# Editing a minibinder against an Acuticoccus ferredoxin subunit

A glutamate on a short helix, flanked by loops bearing methionine, tyrosine and proline, marks the site considered here on the ferredoxin subunit of a non-heme iron oxygenase from Acuticoccus. All structures were modeled, and every verdict on binding is a prediction drawn from those models rather than a measurement.

Target: MSGTEETTNWVVAASISDIDALEEGMALSVELGGTAIALCPFEGEVYAINDVCSHGAALLSEGYLDGCFIECPLHQGLFDVRDGSPQSAPVTAPVASYRVKVEDGKVLVALPS

Starting binder: MSLEEVARLHVERAVEFRTRRYVILDKAGELMGFRSRSLMERAVKRYGLVFFYIIDPDADPEEQVREILRRARAQ

Here is the predicted structure of the unmutated complex.
Amino acid sequence: MSGTEETTNWVVAASISDIDALEEGMALSVELGGTAIALCPFEGEVYAINDVCSHGAALLSEGYLDGCFIECPLHQGLFDVRDGSPQSAPVTAPVASYRVKVEDGKVLVALPS
Amino acid sequence: MSLEEVARLHVERAVEFRTRRYVILDKAGELMGFRSRSLMERAVKRYGLVFFYIIDPDADPEEQVREILRRARAQ
């Protein structure tokens, strides 16, 4: 019983081949349990943030990913994909970030239980 | 931000990064900017397109701001 409530809810979000197929500067949009998530590759790792820009209805996965910073296409605000933190005006509120692991060629995202 | 402020920021970003910037006016009247054609094309499918403009980072910044605004205001 103790492990069940503390067990991380790992959900398969994508294959690593889907990540590898991305063009430079792109993130992958996926929907997991009704939540839109942007999968963002950086330096051989994959990061996951909520895909909905905190400042507007635009999707961050439709913005350009420059290193670890993704640009909202609507207001040009930048977010650090590693923790969802806002990096520039006009955005001031973070987006949710999620833990990620890669197993057996699959990208898994930790979702709240 | 005003339409002029948004257009100016898109032009400034293209100059700063020394790369073309793809701008659209979508069906809701939002001026959105993208650093690749593929990203722009995805947004067009989702939001619709009124016009697009490709910012050249080597062309006159003020002329481009003026042209984007002219097209947006002609709608």

The 75-residue binder initially set its first helix against target Gln76, its second strand against target Pro73 and Leu74, and its second helix against target Met26, Glu62 and Tyr64. Each step applied several edits to the current lead, beginning with this design.

## V6M, M32D, R46H

V6M, M32D and R46H were computed to be unfavorable, and the variant had no reliable docked position. Binder Val6 had only grazed the target, but Met32 had rested on target Pro73 and Leu74, and Arg46 had formed a salt bridge with target Glu62. Aspartate probably suited that nonpolar patch poorly, while the shorter, mostly neutral histidine was an unlikely substitute for arginine.

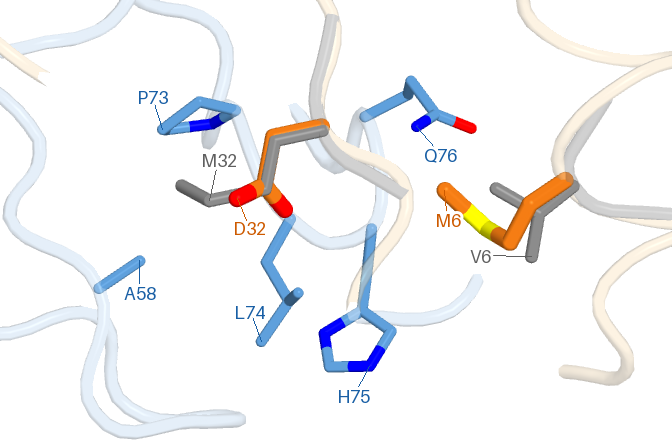
M32D and V6M overlaid on the earlier pose near target Pro73, Leu74 and Gln76, with old side chains gray, new ones orange and target residues blue. Each close-up shows one of several predicted models, with close polar atoms joined by dashes; some don't hold up in repeat predictions, and the text doesn't count them.

## R35K, R46Q

R35K with R46Q scored below the current lead. The two binder arginines had paired with target Asp66 and Glu62, respectively, and without them the model found no convincing arrangement. Lysine preserved the charge but not the flat, hydrogen-bonding guanidinium group, and glutamine preserved neither.

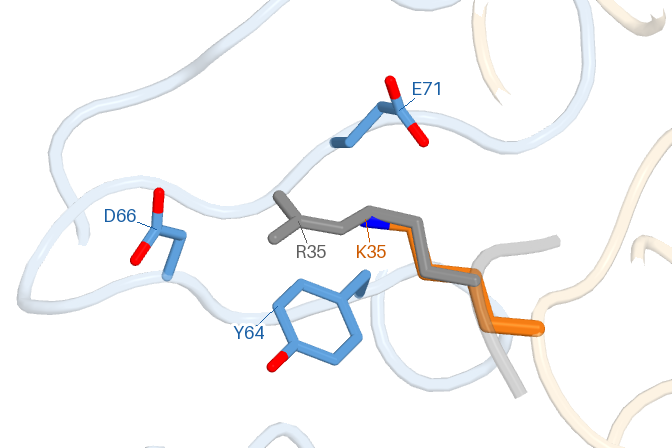
R35K beside target Tyr64, Asp66 and Glu71.

## S36L, Y47D

S36L and Y47D scored far above the current lead and were carried forward. In a binder loop, Leu36 packed against target Tyr64, where serine had made no lasting contact. Asp47, in the second helix, gave up the tyrosine's hydrogen bond and packing with target Glu62, while binder Phe34 gained contact with that glutamate. The new nonpolar contact was a plausible source of the gain, although neither edit was tested alone.

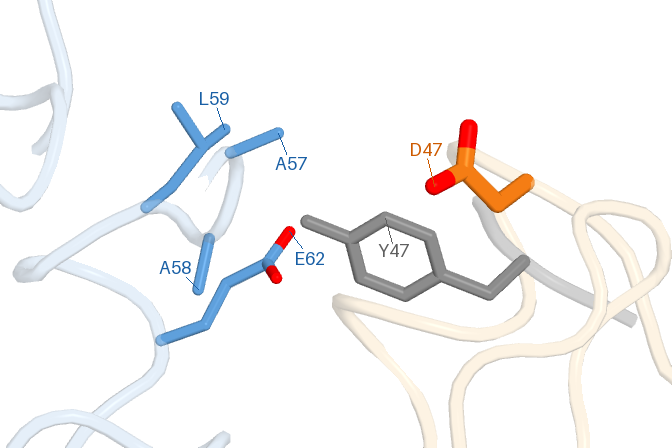
Y47D near target Leu59 and Glu62.

## R20P, A28R, G33S

R20P, A28R and G33S were predicted to be harmless but no real improvement, and were not kept. The binder's new loop residue Arg28 hydrogen-bonded to the backbone of target Ala57. Ser33 retained glycine's backbone bond to target Pro73 and added a hydrogen bond to target Gln76. Binder position 20 stayed clear of the interface.

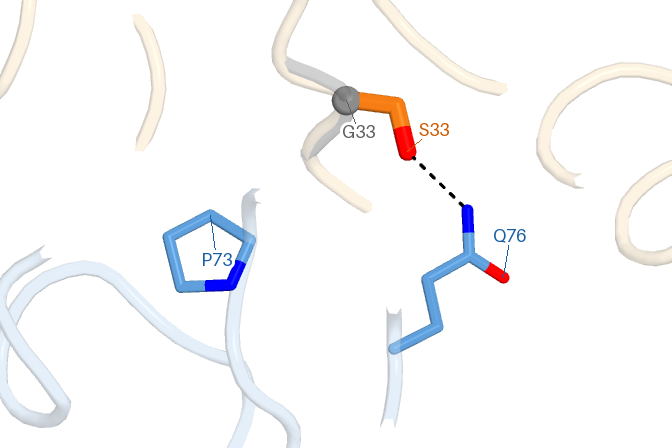
G33S beside target Pro73 and Gln76.

## A28R, G33S, I54V

A28R, G33S and I54V scored level with the current lead, which stayed in place. The same new hydrogen bonds appeared, and binder position 54, in the third strand, made no contact before or after. Losses elsewhere, including the salt bridge from binder Arg13 to target Glu71, may have offset any benefit.

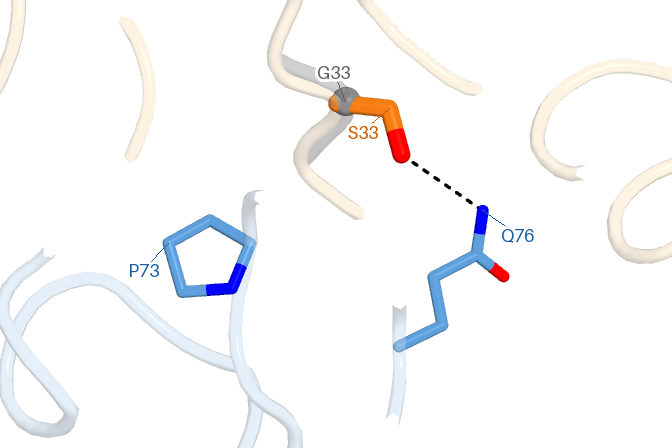
G33S with target Pro73 and Gln76.

## E30K, R35K, R46Y

E30K, R35K and R46Y were predicted to be very harmful, leaving no trustworthy complex. The first edit reversed the charge of a binder strand residue lying against target Leu74. The others again replaced the arginines that bridged to target Asp66 and Glu62, suggesting that at least one mattered.

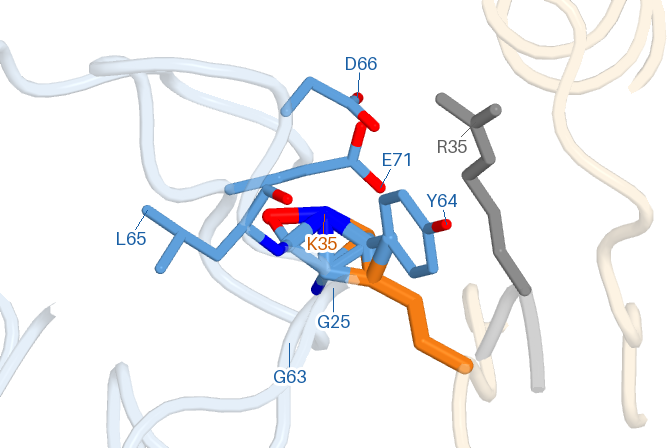
R35K near target Tyr64 and Asp66.

## R21K, L39F

Together, R21K and L39F scored below the current lead. Binder Lys21 kept the salt bridge to target Glu71 and added a hydrogen bond to target Gln76. Phe39 still touched target Met26, Gly63 and Tyr64 but exchanged Glu62 for Gly25. Binder Phe34 also lost target Glu62, so the larger ring may have disturbed the fit of the second helix and its neighbors.

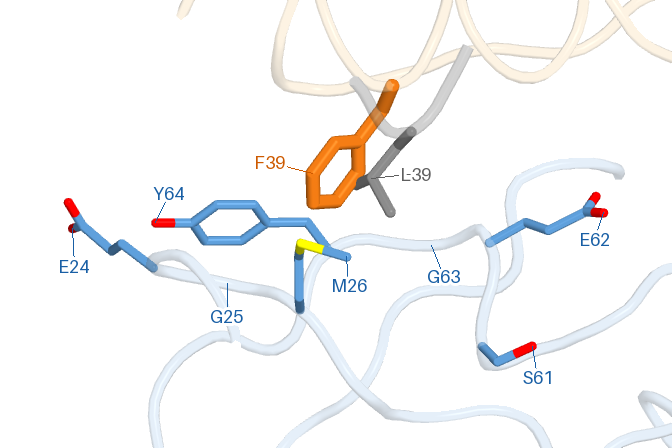
L39F among target Gly25, Met26, Glu62 and Tyr64.

## L9N, R13I, A43M

L9N, R13I and A43M were computed to be strongly unfavorable, and the binding mode became uncertain. In the binder's first helix, Leu9 had packed on target His75 and Gln76, and Arg13 had paired with target Glu71. The replacements removed nonpolar surface and charge, respectively. Methionine may also have been too large where binder Ala43 met target Glu62.

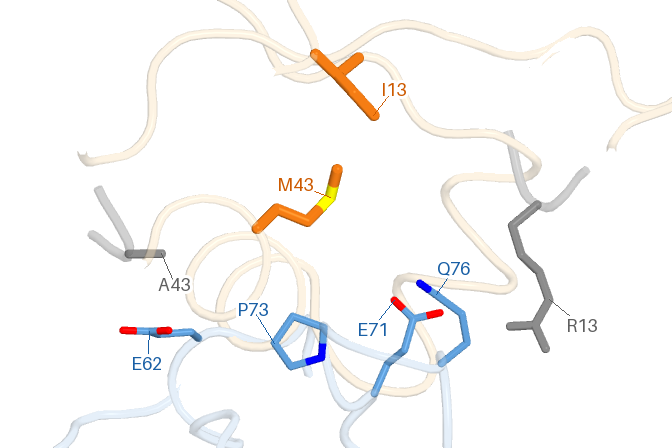
R13I and A43M overlaid on the earlier pose near target Glu62, Glu71 and Gln76.

## F34V, L39I, R46I

The variant carrying F34V, L39I and R46I scored far below the current lead and could not be placed with confidence. All three original binder residues had contacted target Glu62, with Phe34 also reaching target Pro73. The beta-branched replacements probably covered this surface less well, and isoleucine could not supply the salt bridge.

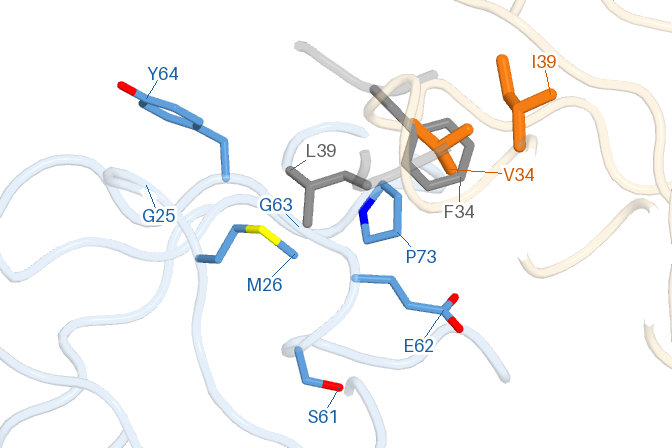
L39I and F34V overlaid on the earlier pose near target Met26, Glu62, Tyr64 and Pro73.

## A28R, G33S, D47L

A28R, G33S and D47L were predicted to be very helpful, and this variant became the current lead. Binder Arg28 again bonded to the target Ala57 backbone, and Ser33 kept the backbone bond to target Pro73, although Arg35 lost its bridge to target Asp66. Leu47 only brushed target Glu62. Because the first two edits had twice appeared without a gain, D47L was the likeliest contributor, perhaps by removing negative charge near an acidic surface or by stabilizing the helix.

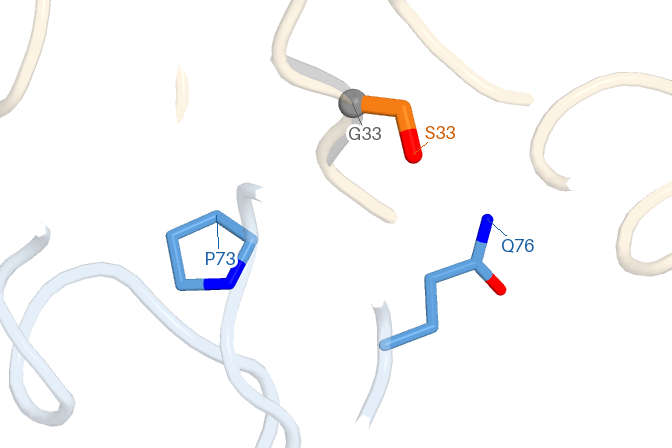
G33S next to target Pro73 and Gln76.

## L9Q, M32D, L36Y

L9Q, M32D and L36Y were computed to be highly unfavorable, with no dependable pose. The original binder side chains had packed against target His75, the Pro73–Leu74 pair and Tyr64, respectively. Making two of them polar and enlarging the third probably undermined this nonpolar packing.

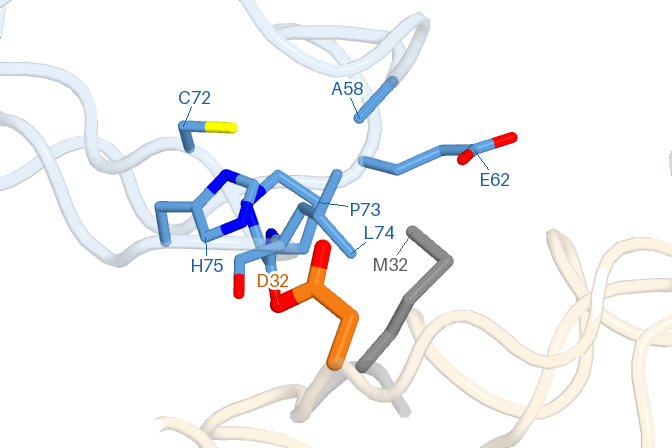
M32D overlaid on the earlier pose near target Pro73 and Leu74.

## A7V, R20P, P57V

A7V, R20P and P57V scored above the current lead and were retained. None of these binder positions, one in the first helix and two in loops, touched the target before or after. Binder His10 gained a hydrogen bond to the target Leu74 backbone, and Arg21 gained packing on target Gln76. Any effect was presumably indirect, since the edited residues' contacts did not explain it.

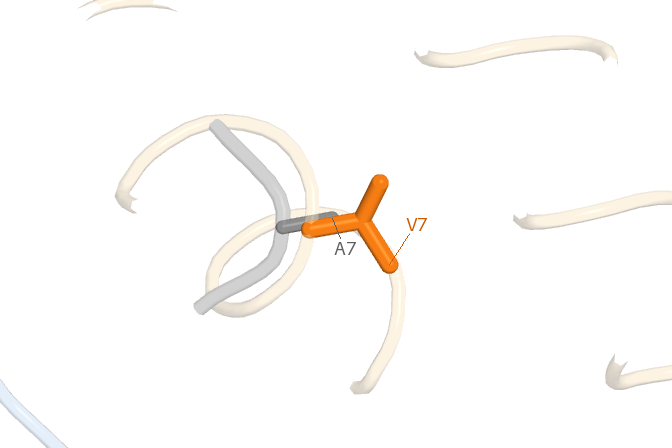
A7V, with no target residue close enough to be drawn.

## R28Y, S38N, R46K

R28Y, S38N and R46K scored far below the current lead. Binder Tyr28 lost arginine's hold on target Ala57. In the second helix, Asn38 kept the hydrogen bond to target Glu23 but no longer touched Met26, and Lys46 kept the bridge to target Glu62 but left Leu59. Preserving those polar partners was apparently not enough when the surrounding packing went.

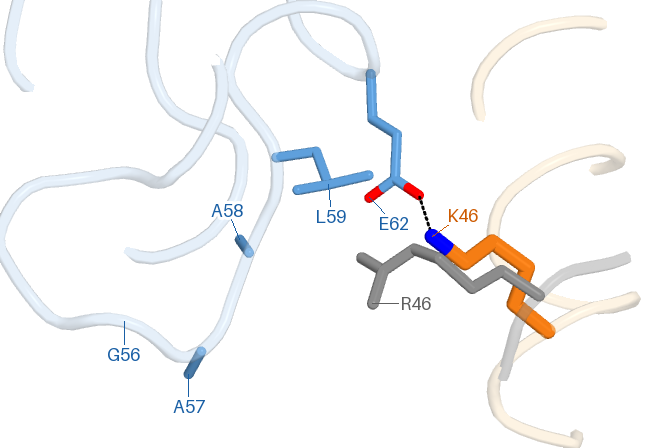
R46K near target Leu59 and Glu62.

## L9A, L39G, A43V

L9A, L39G and A43V were predicted to be severely harmful, and no credible complex emerged. The first two stripped away binder side chains that had covered target His75 and the patch around Met26 and Tyr64. Glycine could also have weakened the second helix, while valine may have crowded target Glu62.

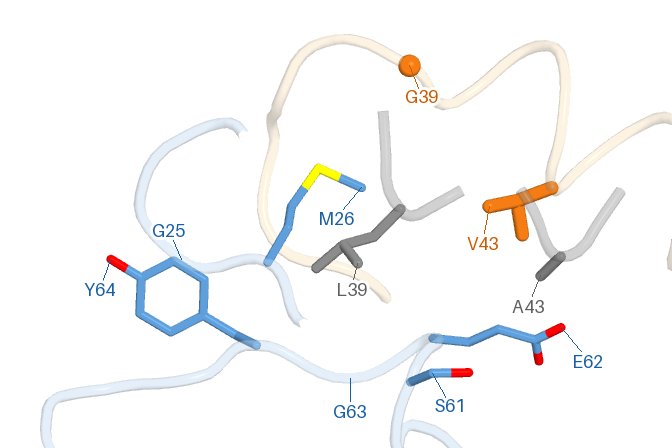
L39G and A43V overlaid on the earlier pose near target Met26, Glu62 and Tyr64.

## R13K, L36I, R42Y

R13K, L36I and R42Y were computed to be very unfavorable. Binder Lys13 still bonded to target Gln76, and Ile36 still packed on target Tyr64, though Leu39 lost that contact. Binder Arg42, in the second helix, had bonded to the backbones of target Ala27 and Ser61 and lain against Glu62, whereas tyrosine merely skimmed the surface. Losing those bonds seemed the likeliest cause.

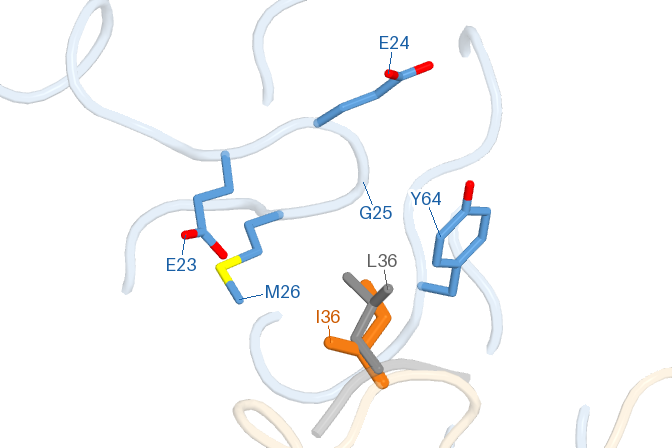
L36I near target Met26 and Tyr64.

## S38D, L39I, R42M

The combination of S38D, L39I and R42M scored far below the current lead. Binder Asp38 put a negative charge beside target Glu23, where serine had made a hydrogen bond. Ile39 lost target Gly63 and Tyr64, and Met42, unable to donate arginine's hydrogen bonds, made no stable contact. Each edit could have contributed.

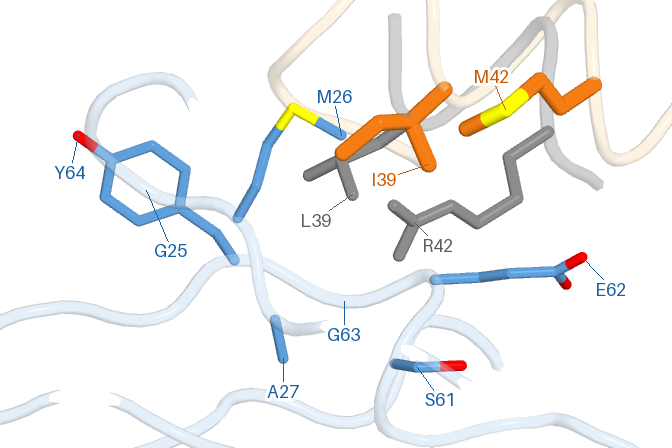
L39I and R42M near target Met26, Ala27, Ser61, Glu62 and Tyr64.

## M32A, R42P, R46Q

M32A, R42P and R46Q were predicted to be highly harmful, leaving the pose unresolved. Alanine removed most of the binder side chain that had covered target Pro73 and Leu74. The other edits took away both arginines contacting target Glu62, and proline probably distorted the helix as well.

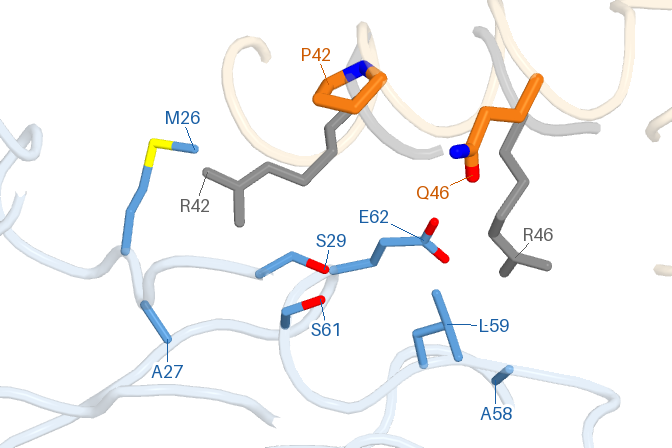
R42P and R46Q overlaid on the earlier pose near target Ala27, Leu59, Ser61 and Glu62.

## The resulting design

The best design carried A7V, R20P, A28R, G33S, S36L, Y47L and P57V. It scored far above the starting binder, with a confidently modeled interface.

Final binder: MSLEEVVRLHVERAVEFRTPRYVILDKRGELMSFRLRSLMERAVKRLGLVFFYIIDVDADPEEQVREILRRARAQ

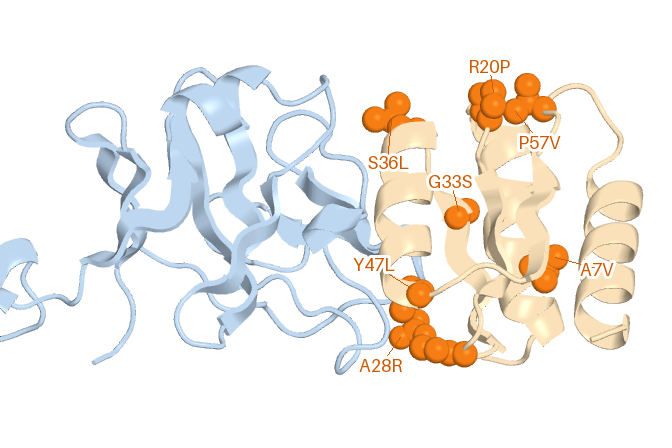
The final complex, with the target pale blue, the binder pale orange and side chains that differ from the start as orange spheres.

Because edits always came in groups, the preferences at individual positions remain inferences. The predictions favored arginines at binder positions 42 and 46 around target Glu62, the first bonding to nearby backbone and the second combining a salt bridge with packing on target Leu59. Binder Arg21 and Arg35 paired with target Glu71 and Asp66 in the final model, while Arg28 reached target Ala57.

The predictions also favored well-fitted nonpolar side chains on the binder: Leu36 and Leu39 at target Tyr64, Met32 and Phe34 at target Pro73, and Leu9 at target His75. Small residues suited binder positions 38 and 43, and leucine appeared preferable to aspartate at 47. The models argued against acidic groups facing target Glu23 or the Pro73–Leu74 patch, against reshaping binder Leu39, and against replacing the second helix's arginines, even with lysine.